Reading the interface between a minibinder and an SDR oxidoreductase

The surface this binder covers, on an SDR family oxidoreductase from Cystobacterineae, is built largely from loops. It includes a cluster of aromatic side chains, a nonpolar run of leucines and proline, several acidic residues and the target's C-terminal tail. The binder has 82 residues and approaches mainly with two helices.

Target sequence: MSIRNVIVIGGTGDIGRAVVHKLRAEGLRVVCAASDVTTETADCLHVDVTREDSVVALFKRAEAETGPIELLVNCAGVGVFTPLHETSLEDWNRMMDVNLTGTFLCAREAFRRMKPRGGGRIIHIGSVSDHLTLPLNGAYAATKHGVRGLTGVLNEEGKAFGIRATLLSLGAVYTAFWKSRPEFSPADMLAVEDVAQCIWEISIKPPNVRIDELRLVPPQGVL

Starting binder: GANSPNAKEYVLLLRKVKDENLMRRAVKIVKKRFKKEIEEGKISVRAREDDEYVYVYVRSAEYEKEIQETLANLYMFFYGGV

Co-folded model of the target and the binder:
């Protein structure tokens, strides 16, 4: 399947913007969707990934603008890093709702639409916390391990329908988050453009190729 | 101050794999973040390592939120994304 129509969730964030820019530069029809969109356009829509009706409305609107969805890239996520015994239920729920429930809702909607149409690709932005157990990462790691499990099930249930899902597990990426923290050098991080390039490379794999998991890390910054 | 009897000590463990300079890099980041507080005697930083881990210790009677955030960011920098 030659991918033409794309939804990028979290497309206003640093990674998401780079992905939207790269995919549009390659000629794809990309709908950028995010919770901070207040004035909608044909290719930039509001979504609250924690609300089922918002997700359904996004996909319906995006397909009206571009045509049938062929690629979903989910860059939405939130992290709060505290000792597990000091993590508030509010922070726990926020991470669960955005990172895990939100990923599920978007993936389910994409799957429902791709299934009768011969397939598509779903790319989830993971983290090294999707397979490592690190102090201070409690709720975040629980959600990312959950996204990893969900991605695997999407592949097993989707393979009969041409649906392929990739977990892209990232090390440190130089974003606005790190710009206010100069003690952390950008030289030791991935550039958002390198992440976007990787996502493009996954998206152009031929239909007979499935990439289940890919770990993209700076040469020094993991470990 | 960091020597106060009510100071708390925060510990971060970093698993050693490939980075031969992990302890030095981790300590440098923490000392850069709290340079002023260390010079004022309000925060102290020390580290050690064994065969499996680097241990970073930050001690202070103040700045609990800032210390915890910095240690979490250190983990995310070495082991995470987003």
């Amino acid at each position: 399947m030659s991918i033409r129509n794309v939804i990028v969730i979290g497309g206003t964030g640093d990674i998401g913007r780079a992905v939207v820019h790269k995919l549009r530069a390659e000629g794809l029809r990309v709908v950028c969707a995010a919770s901070d969109v207040t004035t909608e356009t044909a290719d930039c829509l509001h979504v609250d990934v924690t609300r089922e009706d918002s997700v359904v409305a996004l996909f319906k609107r995006a397909e009206a603008e571009t045509g049938p969805i062929e690629l979903l890239v989910n860059c939405a996520g939130v992290g709060v890093f505290t000792p597990l015994h000091e993590t508030s239920l509010e922070d726990w729920n926020r991470m669960m709702d955005v990172n895990l429930t939100g990923t599920f809702l978007c993936a389910r909607e994409a799957f429902r639409r791709m299934k009768p149409r011969g397939g598509g690709r779903i790319i989830h932005i993971g983290s090294v916390s999707d397979h490592l157990t690190l102090p201070l990462n409690g709720a975040y790691a629980a959600t990312k391990h959950g996204v990893r499990g969900l991605t695997g099930v999407l592949n097993e249930e989707g393979k009969a329908f041409g649906i392929r899902a990739t977990l892209l597990s990232l090390g440190a990426v130089y974003t606005a988050f790190w710009k206010s923290r100069p003690e952390f050098s950008p030289a030791d991080m991935l550039a958002v453009e390198d992440v976007a390039q990787c996502i493009w490379e996954i998206s152009i794999k031929p239909p007979n190729v499935r990439i289940d998991e890919l770990r993209l890390v700076p040469p020094q910054g993991v470990l | 101050g960091a020597n106060s009897p009510n100071a708390k000590e925060y510990v971060l463990l970093l698993r050693k794999v490939k980075d031969e300079n992990l302890m030095r890099r981790a300590v440098k980041i923490v000392k850069k973040r709290f340079k002023k507080e260390i010079e004022e005697g309000k925060i102290s930083v020390r580290a050690r390592e064994d065969d499996e881990y680097v241990y970073v210790y930050v001690r202070s009677a103040e700045y609990e939120k800032e210390i915890q955030e910095t240690l979490a960011n250190l983990y995310m920098f070495f082991y995470g994304g987003v």

All structures and effects described here come from computation, and none has been measured. Each variant is built from and compared with the baseline, the best design so far, and its mutations carry forward only if it ranks higher.

Would the variant with M76Y and G81N bind the target more weakly than the baseline, or more strongly? Prediction: probably neither; they are roughly equal. In the binder's second helix, Tyr76 rests against target Phe81, Phe177 and Trp178, just as methionine does. In the binder's tail, Asn81 trades glycine's backbone hydrogen bonds with target Ser127 and Leu170 for bonds to Tyr140 and the Gly126 backbone, which may be an even exchange.

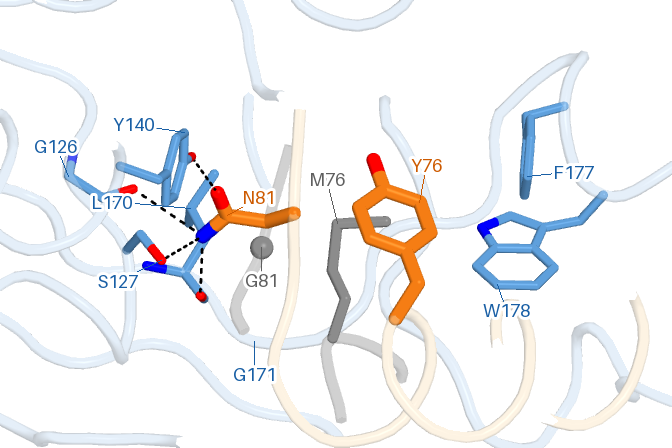
M76Y and G81N, with old side chains gray, new ones orange and target residues blue, including Gly126, Ser127, Tyr140, Phe177 and Trp178. Only one of the repeated predictions is pictured each time, with dashes for its possible hydrogen bonds; the description keeps to bonds found in a majority of the models.

True or false: compared with the baseline, D19T with L71H changes binding very little. Prediction: false; binding improves. Binder loop residue Asp19 only grazes target Gln220 and Leu223, whereas Thr19 hydrogen bonds to the Val222 backbone. In the second helix, His71 settles against target Leu136, which leucine hardly reaches. Either contact could explain the gain, and both mutations enter the baseline.

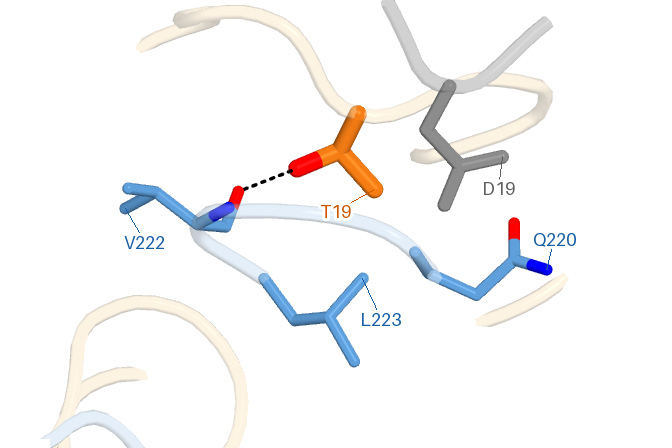
D19T beside target Gln220, Val222 and Leu223.

Could K35R weaken the interaction with the target? Prediction: unlikely; it should stay similar. This position in the binder's first helix keeps its positive charge, and neither side chain makes lasting contact with the target.

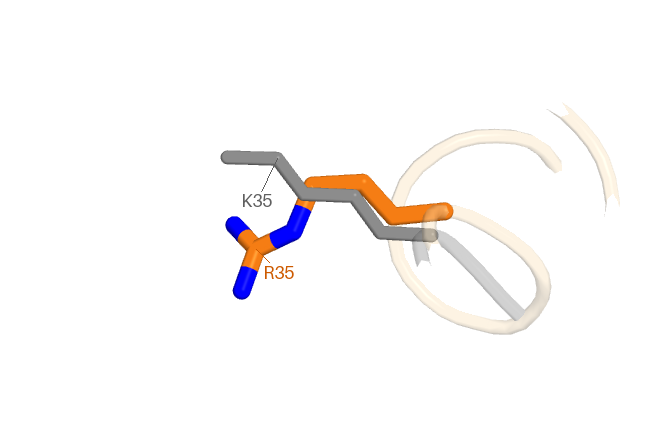
K35R, with no target residue near enough to show.

Would the variant with R33N and Y79D bind more weakly than the baseline, or more strongly? Prediction: much more weakly, most likely. In the baseline, first-helix Arg33 lies against target Glu183, and second-helix Tyr79 against target Leu134 and Leu223. The variant cannot be placed reliably, so its contacts are unknown. Putting a carboxylate among leucines could be costly, as could removing a positive charge beside glutamate, but the two effects cannot be separated.

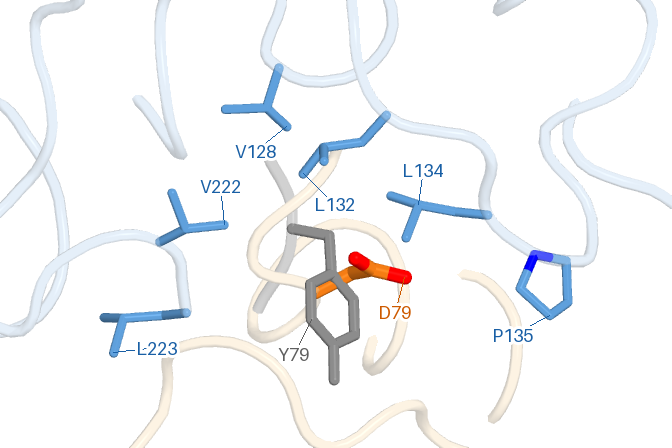
Y79D, overlaid on the baseline's pose, near target Val128, Leu134, Val222 and Leu223.

True or false: E69H makes little difference to binding. Prediction: true. Glu69 in the binder's second helix forms a salt bridge with target Arg181, while histidine finds no regular partner. The bridge appears dispensable, as ion pairs exposed to water often are.

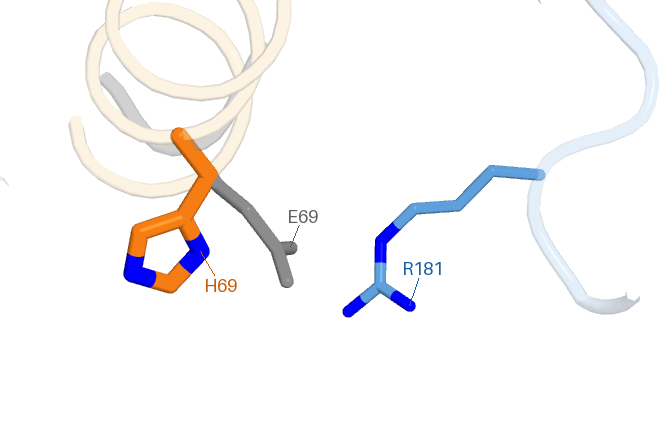
E69H beside target Arg181.

Could R15K with K18G weaken the interaction? Prediction: unlikely; the pair should strengthen it. On the binder's first strand, Lys15 keeps arginine's hydrogen bond to the target Thr133 backbone and adds packing against Leu134 and Pro135. In the following binder loop, Lys18 has no stable contact, and Gly18 just brushes target Val222. Lysine's flexible carbon chain may suit the nonpolar patch, though the glycine could also contribute. Both join the baseline.

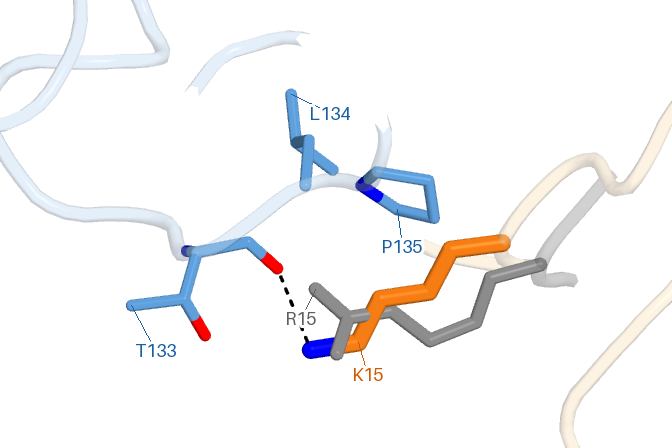
R15K with target Thr133, Leu134 and Pro135.

Would the I29Y variant bind more weakly than the baseline, or more strongly? Prediction: more weakly, most likely. Ile29 in the binder's first helix sits against target Glu183 and Phe184. Tyrosine retains both contacts and adds a hydrogen bond to target Asp188, so the contacts alone do not explain the loss.

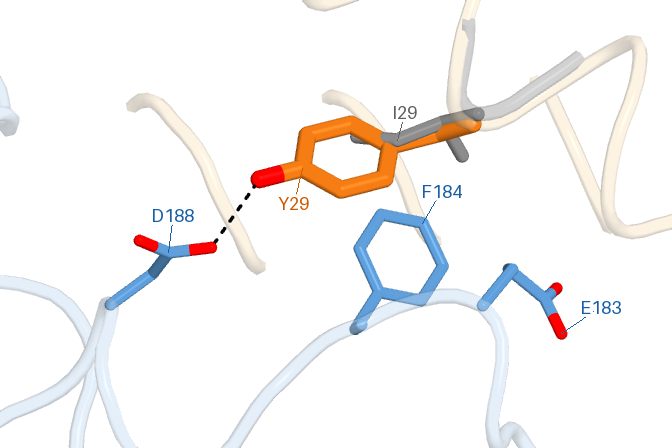
I29Y with target Glu183, Phe184 and Asp188.

True or false: compared with the baseline, Q68K changes binding very little. Prediction: false; binding improves. Second-helix Gln68 has no persistent contact in this baseline, and Lys68 only skims target Glu86, although their opposite charges may attract across a gap. Elsewhere, binder Gly18 and Thr19 gain hydrogen bonds to the target Leu223 backbone, and binder Tyr79 meets target Val128. The baseline now includes Q68K.

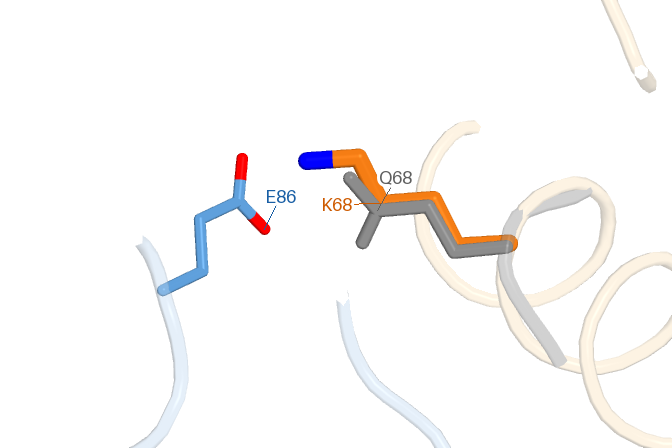
Q68K beside target Glu86.

Could K15H weaken the interaction with the target? Prediction: yes, it likely does. Histidine on the binder's strand still covers target Leu134 and Pro135 but loses the bond to the Thr133 backbone, perhaps because it is too short. Backbone bonds from binder Val17 and Gly18 to target Leu223 also disappear. A salt bridge gained between binder Arg25 and target Asp188 apparently cannot compensate.

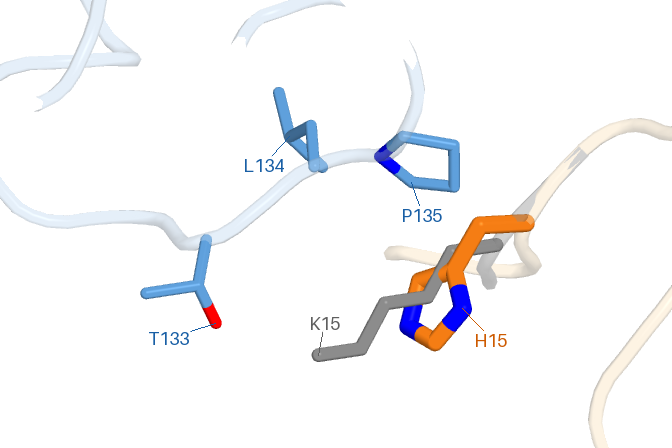
K15H with target Thr133, Leu134 and Pro135.

Would the variant with K15F and M76F bind more weakly than the baseline, or more strongly? Prediction: far more weakly, most likely. Binder Phe15 has no side-chain donor for the target Thr133 backbone and keeps only the Pro135 contact. Binder Phe76 meets the same aromatic cluster as methionine. Elsewhere, binder Val17 and His71 lose touch with target Leu223 and Leu136, respectively. The K15H result casts suspicion on position 15, but M76F may share the blame.

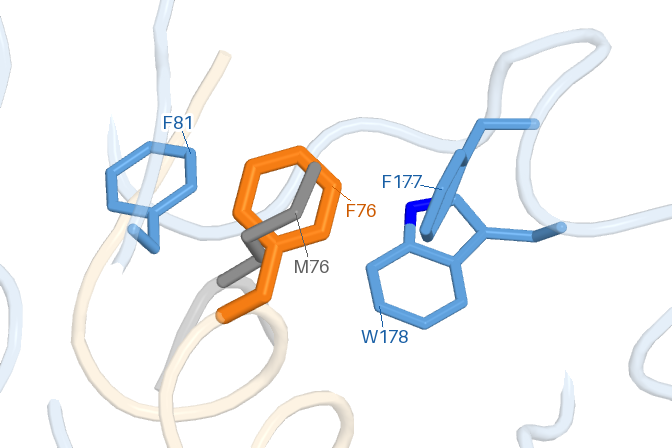
M76F among target Phe81, Phe177 and Trp178.

True or false: G80L leaves binding much as it is. Prediction: false; binding deteriorates. Gly80, just past the binder's second helix, hydrogen bonds through its backbone to target Ser127. Leucine instead leans on target Phe81 and Asn137, while binder Gly81 gains a backbone bond with target Gly171. The added bulk may push the binder's tail into a less favorable arrangement.

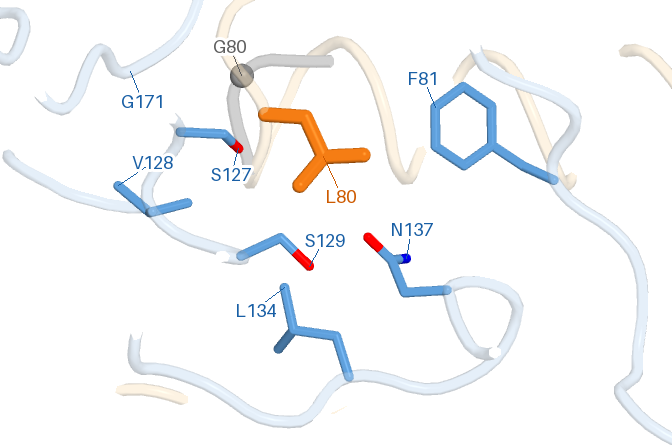
G80L near target Phe81, Ser127, Asn137 and Gly171.

Could Y79F weaken the interaction? Prediction: unlikely; it should stay similar. At the end of the binder's second helix, either ring contacts target Leu134 and Leu223, with phenylalanine exchanging Val128 for Val222. The hydroxyl seems to add little in these nonpolar surroundings.

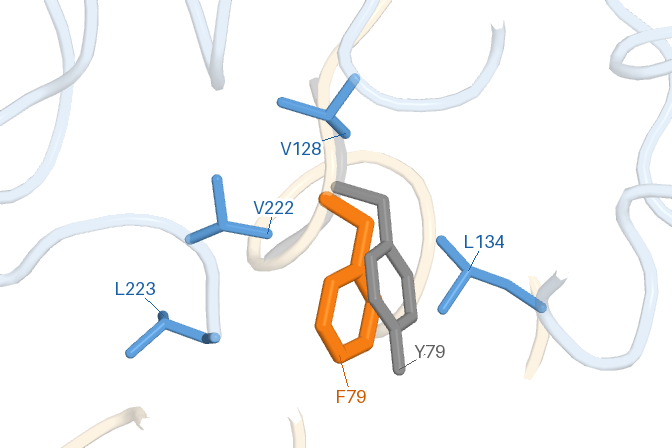
Y79F among target Val128, Leu134, Val222 and Leu223.

Would the F34Y variant bind more weakly than the baseline, or more strongly? Prediction: probably neither; they are about level. Neither ring at this first-helix position consistently reaches the target, so the added hydroxyl has no evident partner across the interface.

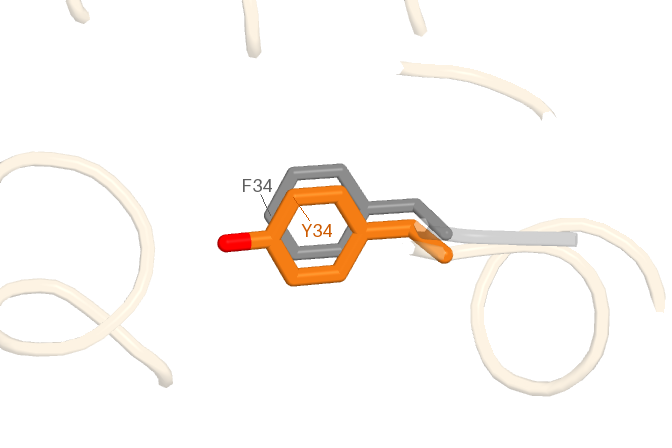
F34Y, with no target residue close enough to appear.

True or false: compared with the baseline, F77L changes binding very little. Prediction: false; binding deteriorates. Phe77 in the binder's second helix spans target Trp178, Phe184, Asp188 and Met189. Leucine keeps the others but misses Trp178, suggesting that this site rewards the reach or flat face of a ring as well as nonpolar character.

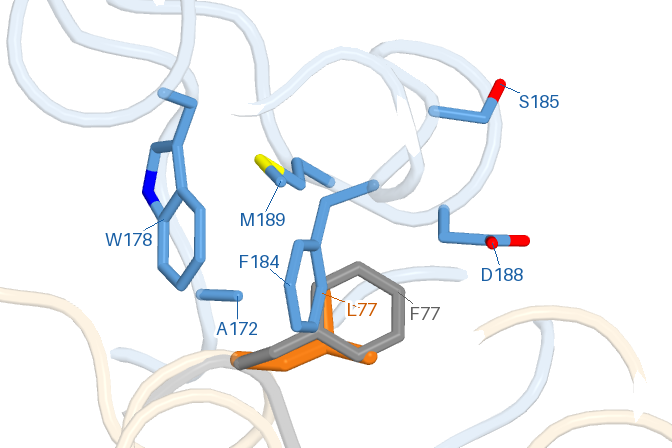
F77L among target Trp178, Phe184, Asp188 and Met189.

Could A72K with M76G weaken the interaction? Prediction: yes, the pair likely does. In the second helix, Lys72 lies against target Phe81, which alanine only grazes. Gly76, however, gives up methionine's packing with target Phe81, Phe177 and Trp178, leaving faint contact with Ala172 and Trp178. A gap at the aromatic cluster and glycine's tendency to loosen helices are plausible causes, though neither mutation is tested alone.

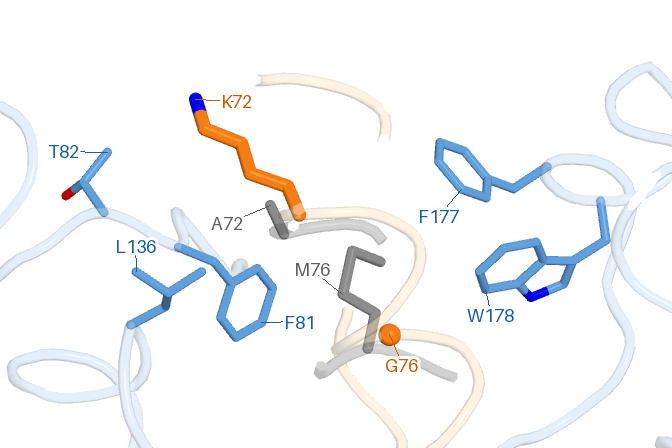
A72K and M76G near target Phe81, Leu136, Phe177 and Trp178.

Would the Y75V variant bind more weakly than the baseline, or more strongly? Prediction: more strongly, most likely. Second-helix Tyr75 covers target Leu134, Pro135 and Leu136, while valine touches only Leu136. Binder Leu13 now reaches target Pro135, and binder Arg25 engages target Asp188 and Leu223, although some contacts vanish, including binder Thr19's bond to target Val222. The smaller side chain may make room for the binder's strand. The Arg25 contacts are a less convincing explanation, since they also appear in lower-ranked variants. Y75V is kept.

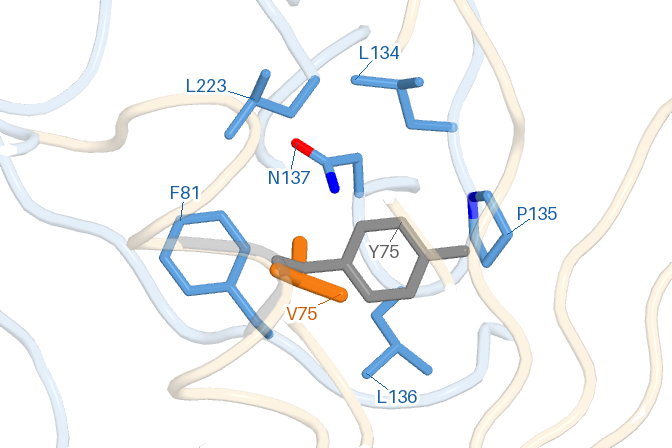
Y75V beside target Leu134, Pro135 and Leu136.

The best design overall carries R15K, K18G, D19T, Q68K, L71H and Y75V. It is predicted to bind far better than the start, and its interface is modelled with confidence.

Final binder: GANSPNAKEYVLLLKKVGTENLMRRAVKIVKKRFKKEIEEGKISVRAREDDEYVYVYVRSAEYEKEIKETHANLVMFFYGGV

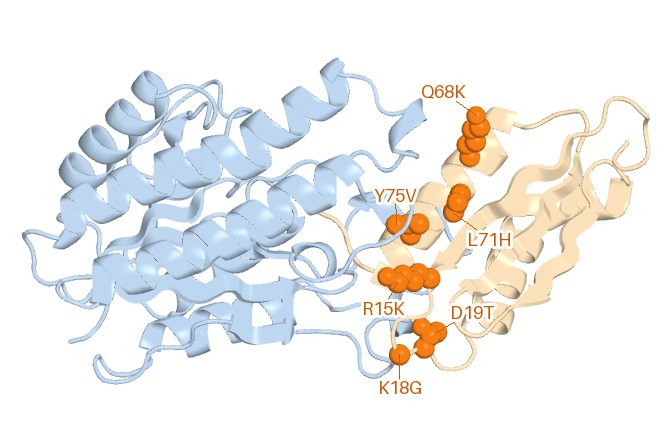
The whole final complex, with the target pale blue, the binder pale orange and side chains that differ from the start as orange spheres.

For this target, the predictions favor a binder helix that fills the aromatic surface formed by target Phe81, Phe177, Trp178 and Phe184. Binder Met76 and Phe77 do that job, and tyrosine at 76 is tolerated alongside G81N. Against target Leu134 to Leu136, they favor a compact valine at binder position 75 and an aromatic ring at 79, with or without a hydroxyl. Binder position 15 appears to need a long hydrogen-bond donor that reaches the target Thr133 backbone.

Around this core, the predictions favor binder Lys68 near target Glu86 and binder Ile29 against target Phe184. They also favor the binder pairs Lys15 with Gly18 and Thr19 with His71, which contact the target's tail and its leucine and proline patch. They argue against histidine at binder position 15, tyrosine at 29, and leucine at 77 or in place of Gly80. The combinations R33N with Y79D, K15F with M76F, and A72K with M76G are also disfavored, though each mutation's share remains unresolved.